Changing a minibinder against an SRPBCC family protein

The target is an SRPBCC family protein from Actinomycetota, or possibly one domain of it: MSRITVSIELNASPARVWEIVEPVERHIDWMADAVAIRFHSDQTRGVGTSFDCDTKVGPIKLTDKMEITHWIPGEAMGVKHSGIVTGTGVFTLSPLDSGNRTQFTWSEKLTFPWWLGGPIGEVIGGGIVLKAIWRRNLKKLKALVEAAPK

The starting binder is: MKDLTIEEMEEMFKKLIKGEDSDDPEEIEYRMEVIKKLLSNPKIRKKAMKIYYDLEEKYKGENGLDEDELLALAFFLAVISQ

Structure prediction before any mutation:
């Protein structure tokens, strides 16, 4: 099982950041490799929200099944996902500078299937690559948050 | 086009492992042994470098991946695409 944690500081309050990340269908705007989100029902918010997420990384196309497991407005959103890899993730919004800024943290735990390279898949994919992808996602989120009109 | 040596690739991976999540020397040593075994495979190296250059424009840049991060992604894709 692999674990990653990555953080970035955002120049917006937790409430403002939450407004940007709360719409699940809009996650494709900052998760650089996400192509499409398809909800499984009319529920699009809150715990139990279920959706497919299509991902493309170079020539590789993946679809993950996602379910929201944690939903605390202005503070946290958690998911579990399955597909080629299975895991859980949570992002948290922690106030900085008396609530004028936010520390946004993504934490993920995942299990690689043995047939995806065994120890190589776990070390490279789960440890290094996943962390790099999430740094890129957080940089895009920062750009999106800080480009928004006042 | 750049020709990276195995030694250069090892140093790039070492930077990625060393700096981020664990200062446990045994874990760092284990991860480096896995990477050295990966890098010893010329078929995987050739495939990874092709993927690296195919992805370079999309993933590098101001808000993209660093060179060492992109190399790691290319090797991962090479391994899983067999």
């Amino acid at each position: 099982m692999s674990r990653i944690t990555v953080s970035i500081e955002l120049n917006a309050s937790p409430a403002r950041v939450w407004e940007i990340v709360e719409p699940v269908e809009r996650h494709i705007d900052w998760m650089a490799d996400a192509v499409a989100i398809r909800f499984h029902s009319d529920q699009t918010r809150g715990v139990g929200t279920s959706f497919d997420c299509d991902t493309k990384v170079g020539p590789i196309k993946l679809t993950d099944k996602m379910e929201i497991t944690h939903w605390i407005p202005g503070e946290a959103m958690g998911v579990k996902h399955s597909g080629i890899v299975t895991g859980t993730g949570v992002f948290t919004l922690s106030p900085l500078d008396s609530g004028n800024r936010t520390q946004f943290t993504w934490s993920e735990k995942l299990t690689f299937p043995w047939w995806l390279g065994g120890p190589i898949g776990e070390v490279i994919g789960g440890g290094i690559v996943l962390k790099a992808i999430w740094r890129r996602n957080l940089k895009k989120l920062k750009a999106l948050v800080e480009a928004a009109p006042k | 086009m750049k020709d990276l040596t195995i030694e250069e690739m090892e140093e790039m991976f070492k930077k990625l492992i060393k700096g981020e999540d664990s200062d446990d020397p045994e874990e760092i040593e284990y991860r480096m042994e896995v990477i050295k075994k990966l890098l010893s495979n010329p078929k995987i190296r050739k495939k990874a470098m092709k993927i690296y250059y195919d992805l370079e424009e999309k993933y590098k840049g101001e808000n993209g991946l660093d060179e060492d991060e992109l190399l790691a992604l290319a090797f991962f894709l090479a391994v899983i695409s067999q």

All structures and binding outcomes described here come from computation, and none from experiment.

1. Problem: The starting binder is the first template, the design on which changes are made. Its loop residue L65 rests against target R136. What does L65E do?

Solution: The predicted effect is strongly negative. The binder can no longer be placed reliably on the target. Although glutamate could in principle pair with arginine, this spot seems to prefer a nonpolar side chain.

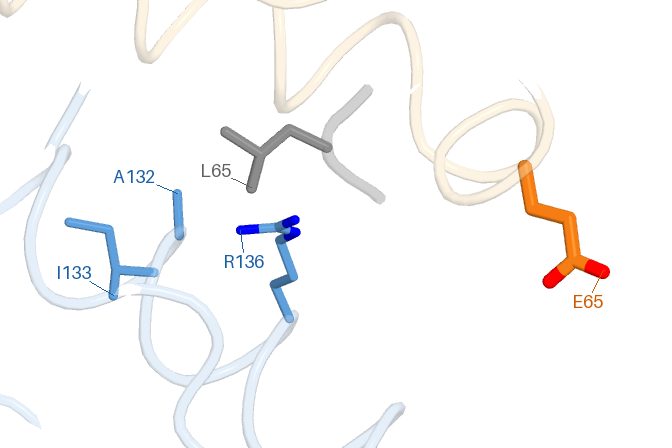
L65E is laid onto the template's pose near target A132, I133 and R136, with the old side chain gray, the new one orange and target residues blue. Dashes in these pictures mark polar contacts in a single prediction; the text counts only contacts that most of the models share.

2. Problem: L77, in binder helix 4, contacts target V57 and I60. How does L77E compare with the template?

Solution: It ranks far worse, and its position on the target is uncertain. Burying a charge against two nonpolar side chains probably costs glutamate its contact with water and offers nothing in return.

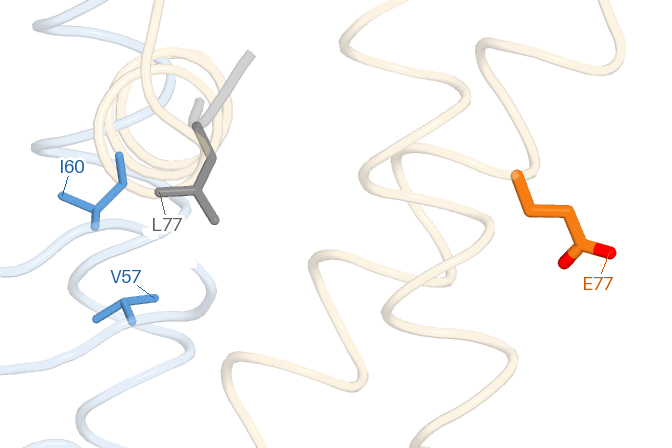
L77E is overlaid on the template's pose beside target V57 and I60.

3. Problem: V34, in binder helix 2, lies against target I120 and V123. What follows from V34S?

Solution: The result is a predicted loss, with no dependable model of the complex. Serine is small and polar, so it likely covers this hydrophobic patch poorly.

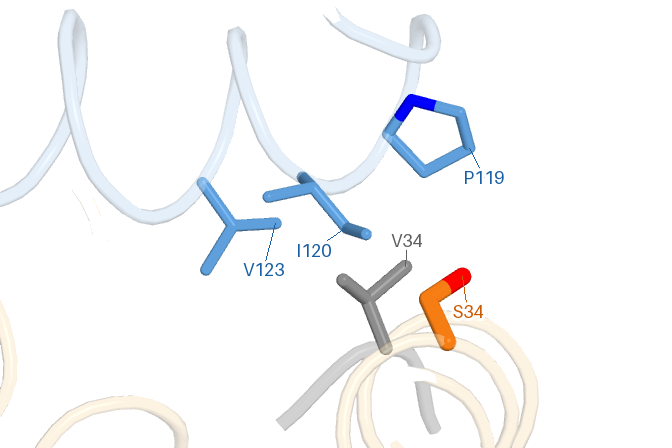
V34S is shown with target P119, I120 and V123.

4. Problem: One turn along, binder L38 meets target I120 and I124. How does L38I fare?

Solution: The predicted loss is large, and no clear binding arrangement emerges. Isoleucine is as nonpolar as leucine but branches nearer the backbone, which suggests that shape matters here.

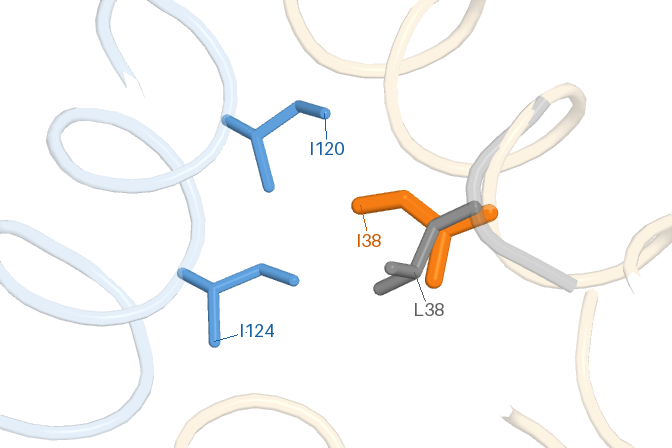
L38I appears beside target I120 and I124.

5. Problem: Y30, in binder helix 2, only grazes target P119 and V123. What is the effect of Y30A?

Solution: The variant ranks worse and cannot be docked with confidence. Such light contacts do not readily explain this, though the ring may shield the patch's edge or support the binder's own fold.

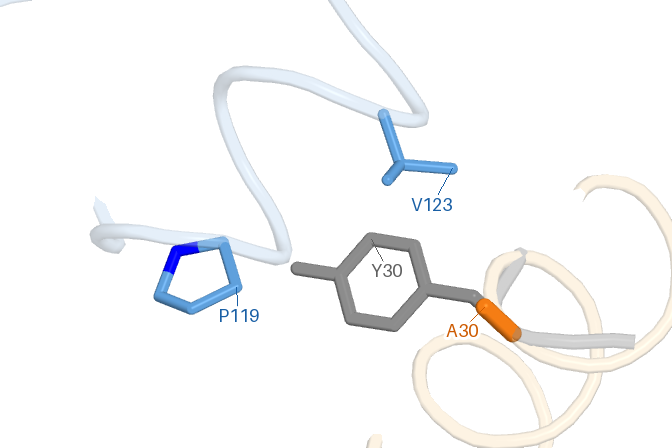
Y30A is laid onto the template's pose near target P119 and V123.

6. Problem: The template still has L38 against target I120 and I124. What happens with L38R?

Solution: The predicted effect is negative, and the binder's placement becomes unreliable. A long, charged side chain probably suits two isoleucines poorly. Together with L38I, this points to a need for both leucine's shape and its nonpolar character.

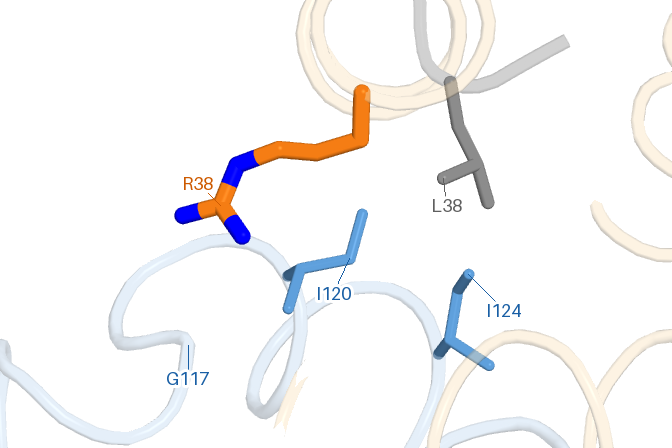
L38R is shown with target G117, I120 and I124.

7. Problem: Binder loop residue E20 forms a salt bridge with target R135. What does E20D do?

Solution: It ranks better and becomes the template. The binder shifts, and D20 hydrogen-bonds to target S7, including its backbone. Target K131 gains a hydrogen bond from the backbone of binder I17 and trades its salt bridge with binder D21 for one with D23. Binder Y30 settles against target V123, while binder F13 and I35 lose contact with target I124. The benefit may come from this whole rearrangement as much as from the shorter side chain's own bonds.

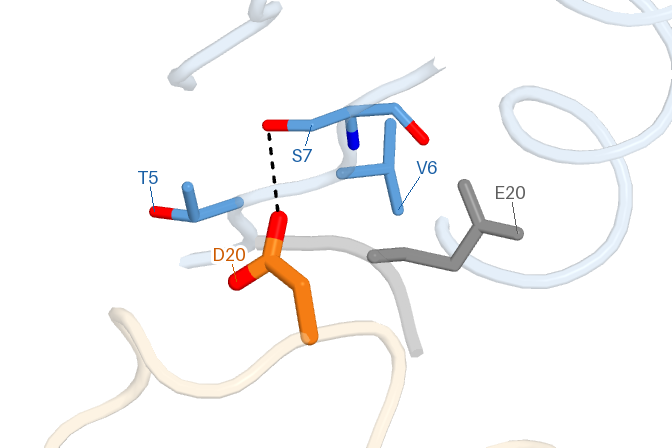
E20D is shown near target T5, V6 and S7, with the old binder laid onto the new pose.

8. Problem: K18, in binder helix 1, brushes target K131. How does K18F compare?

Solution: It brings a predicted gain and is carried forward. F18 has no lasting contact with the target, but binder D23 now lies against target K131. Removing a positive charge near that lysine may help, although the contacts leave the cause open.

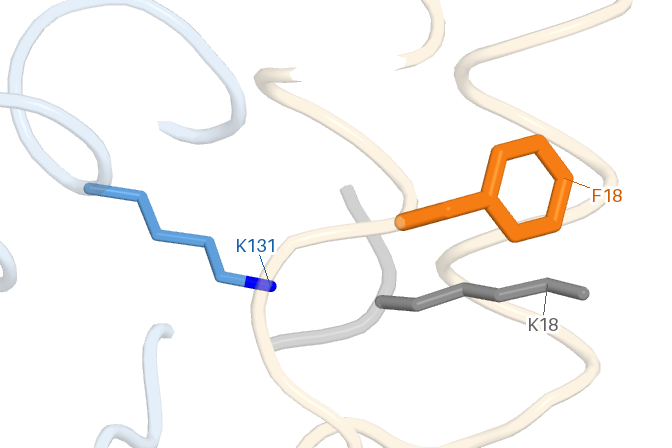
K18F appears beside target K131.

9. Problem: Binder loop residue D23 hydrogen-bonds to the backbone of target T5 and lies against target K131, forming a salt bridge. What follows from D23Q?

Solution: The ranking is about the same, and the template keeps D23. Glutamine loses the salt bridge but retains the backbone bond and touches both target residues. The charge therefore seems dispensable when those contacts are present.

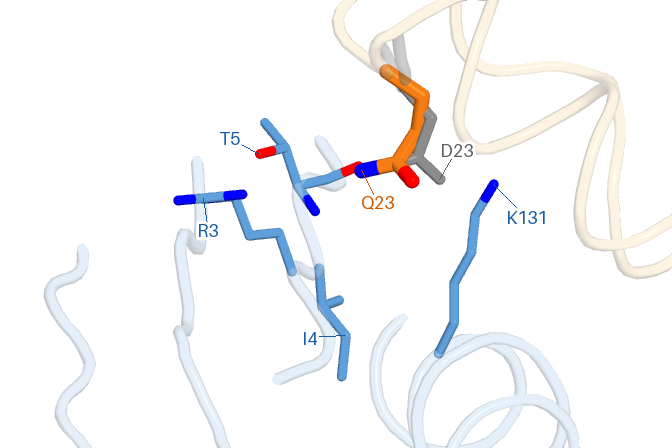
D23Q is shown with target R3, I4, T5 and K131.

10. Problem: R31, in binder helix 2, hydrogen-bonds to the backbones of target R3 and G127. It also lies along target V123, G127 and I128, close to the like charge of K131. How does R31Y fare?

Solution: The predicted effect is negative. Tyrosine keeps only the V123 contact, and binder S22 and D23 lose their hold on target T5. Arginine's reach and hydrogen bonds apparently outweigh any repulsion from the nearby lysine.

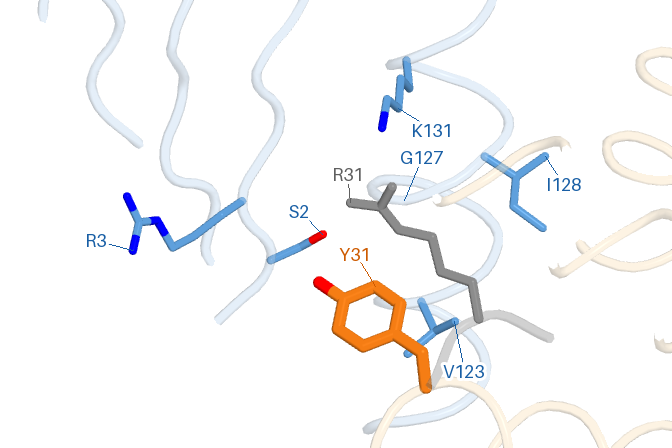
R31Y appears among target R3, V123, G127, I128 and K131.

11. Problem: E69, in binder helix 4, touches target A132 and forms a salt bridge with target R136. What does E69D do?

Solution: The predicted effect is neutral, so E69 stays. Aspartate keeps the salt bridge but loses the A132 contact, while binder D23 picks up target I4. Charge seems to matter more than length here.

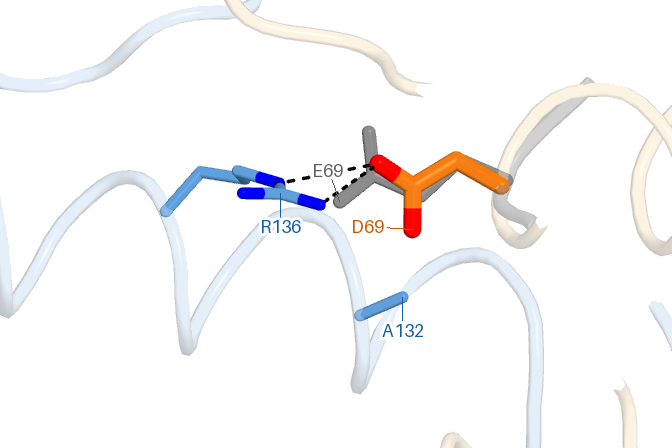
E69D is shown with target A132 and R136.

12. Problem: L16, in binder helix 1, sits against target I128. What happens with L16Y?

Solution: This variant ranks far worse. Tyrosine touches target I128 and A132, and its backbone bonds to target K131. However, binder I17 loses I128, and binder S22 and D23 lose target T5. The larger ring probably makes its own contacts by displacing its neighbors.

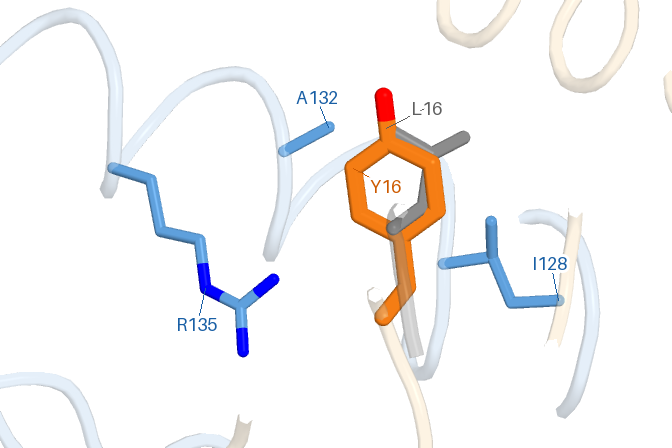
L16Y appears beside target I128, A132 and R135.

13. Problem: A72, in binder helix 4, makes faint contact with target I124, I128 and V129. What is the effect of A72W?

Solution: A large predicted loss follows, and the model finds no convincing fit. Light contact need not mean spare room, and tryptophan is likely too bulky for the space against the target helix.

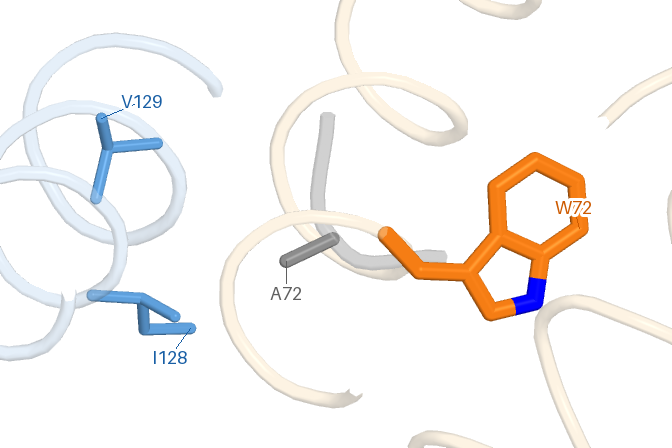
A72W is shown with target I128 and V129.

14. Problem: I80, in binder helix 4, contacts target loop residue L116. How does I80K compare?

Solution: It ranks worse. Lysine still reaches L116, and the backbone of binder L16 gains a hydrogen bond to target R135, so the contacts alone do not explain the result. Placing a charge beside a nonpolar residue is a plausible cost.

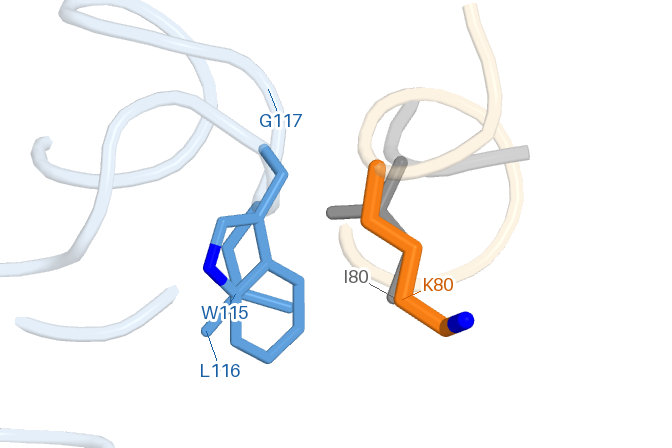
I80K appears near target W115, L116 and G117.

15. Problem: Binder D23 still bonds to the backbone of target T5 and pairs with target K131. What does D23Y do?

Solution: The change gives a predicted loss. Tyrosine hydrogen-bonds to K131 but gives up the T5 bond. Some contacts form elsewhere, yet binder S22, Y30 and R31 each lose one. Since D23Q keeps the T5 bond and holds its rank, that bond or a slimmer side chain is probably what counts.

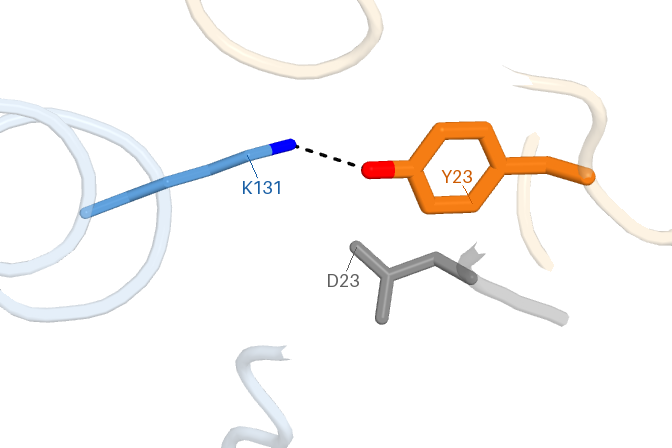
D23Y is shown beside target K131, with the old binder laid onto the new pose.

16. Problem: In the current template, binder L65 only skims target G58 and R136. How does L65M fare?

Solution: The predicted effect is positive, and the variant becomes the template. Methionine lightly touches target V57 as well as G58 and R136. The backbone of binder N63 gains a hydrogen bond to R136, and binder D23 nestles against target T5. A flexible, uncharged side chain may let the loop settle better.

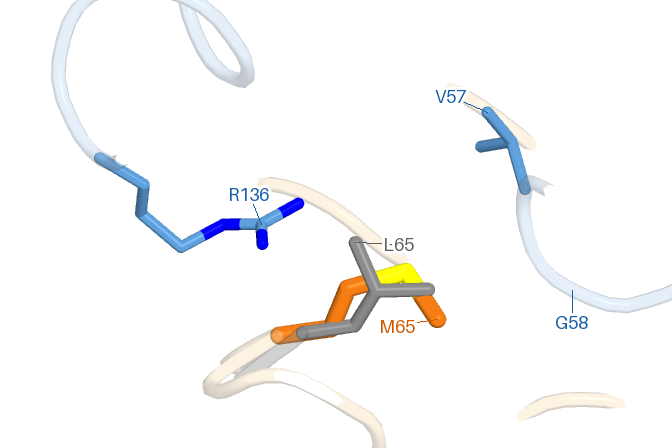
L65M appears with target V57, G58 and R136.

17. Problem: Binder E69 still touches target A132 and pairs with target R136. What follows from E69Q?

Solution: The variant ranks worse. Glutamine stays against A132 and bonds to its backbone, but the salt bridge disappears, and the backbone bond to R136 passes from binder N63 to G64. Read alongside E69D, this suggests that the negative charge is the useful feature.

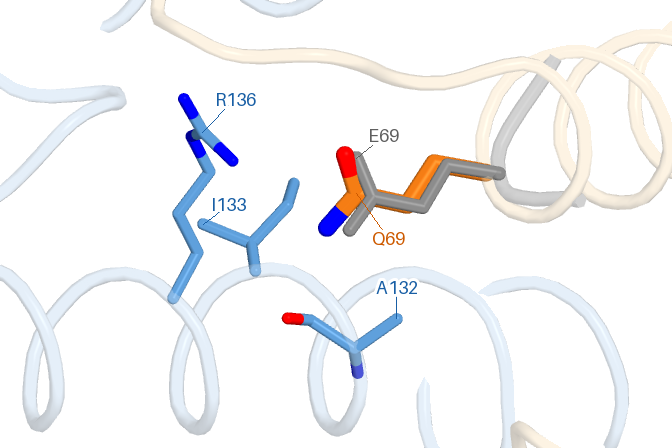
E69Q is shown with target A132, I133 and R136.

The best design carries E20D, K18F and L65M. It ranks far better than the start, and its interface is predicted with confidence.

Its sequence is: MKDLTIEEMEEMFKKLIFGDDSDDPEEIEYRMEVIKKLLSNPKIRKKAMKIYYDLEEKYKGENGMDEDELLALAFFLAVISQ

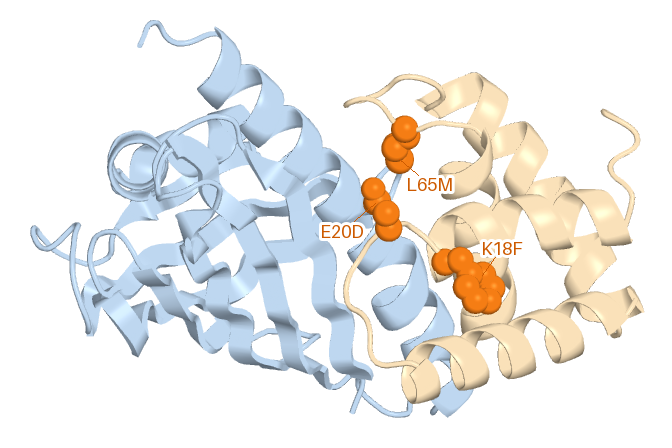
The whole final complex shows the target in pale blue and the binder in pale orange, with side chains that differ from the start as orange spheres.

The predictions favor a binder that covers the target's nonpolar helix from I120 to I128 with closely fitting hydrophobic side chains. Binder F13, L16, I17, Y30, V34, I35, L38, F76 and V79 do this, with leucine preferred at 16 and 38 and a small residue at nearby 72. Binder L73, L77 and I80 extend the nonpolar cover to target V57, I60 and L116.

Around this core, the predictions favor polar contacts: arginine at binder position 31 to reach the target backbone, aspartate or glutamine at 23 to bond to target T5, and an acidic residue at 69 to pair with target R136. Binder F18, D20 and M65 are also favored, perhaps indirectly, since none is a main contact in the final model.

The changes to avoid, by these predictions, are charged or polar side chains at binder positions 34, 38, 65, 77 and 80, aromatic rings at 16, 23, 31 and 72, and removal of the ring at 30 or the charge at 69.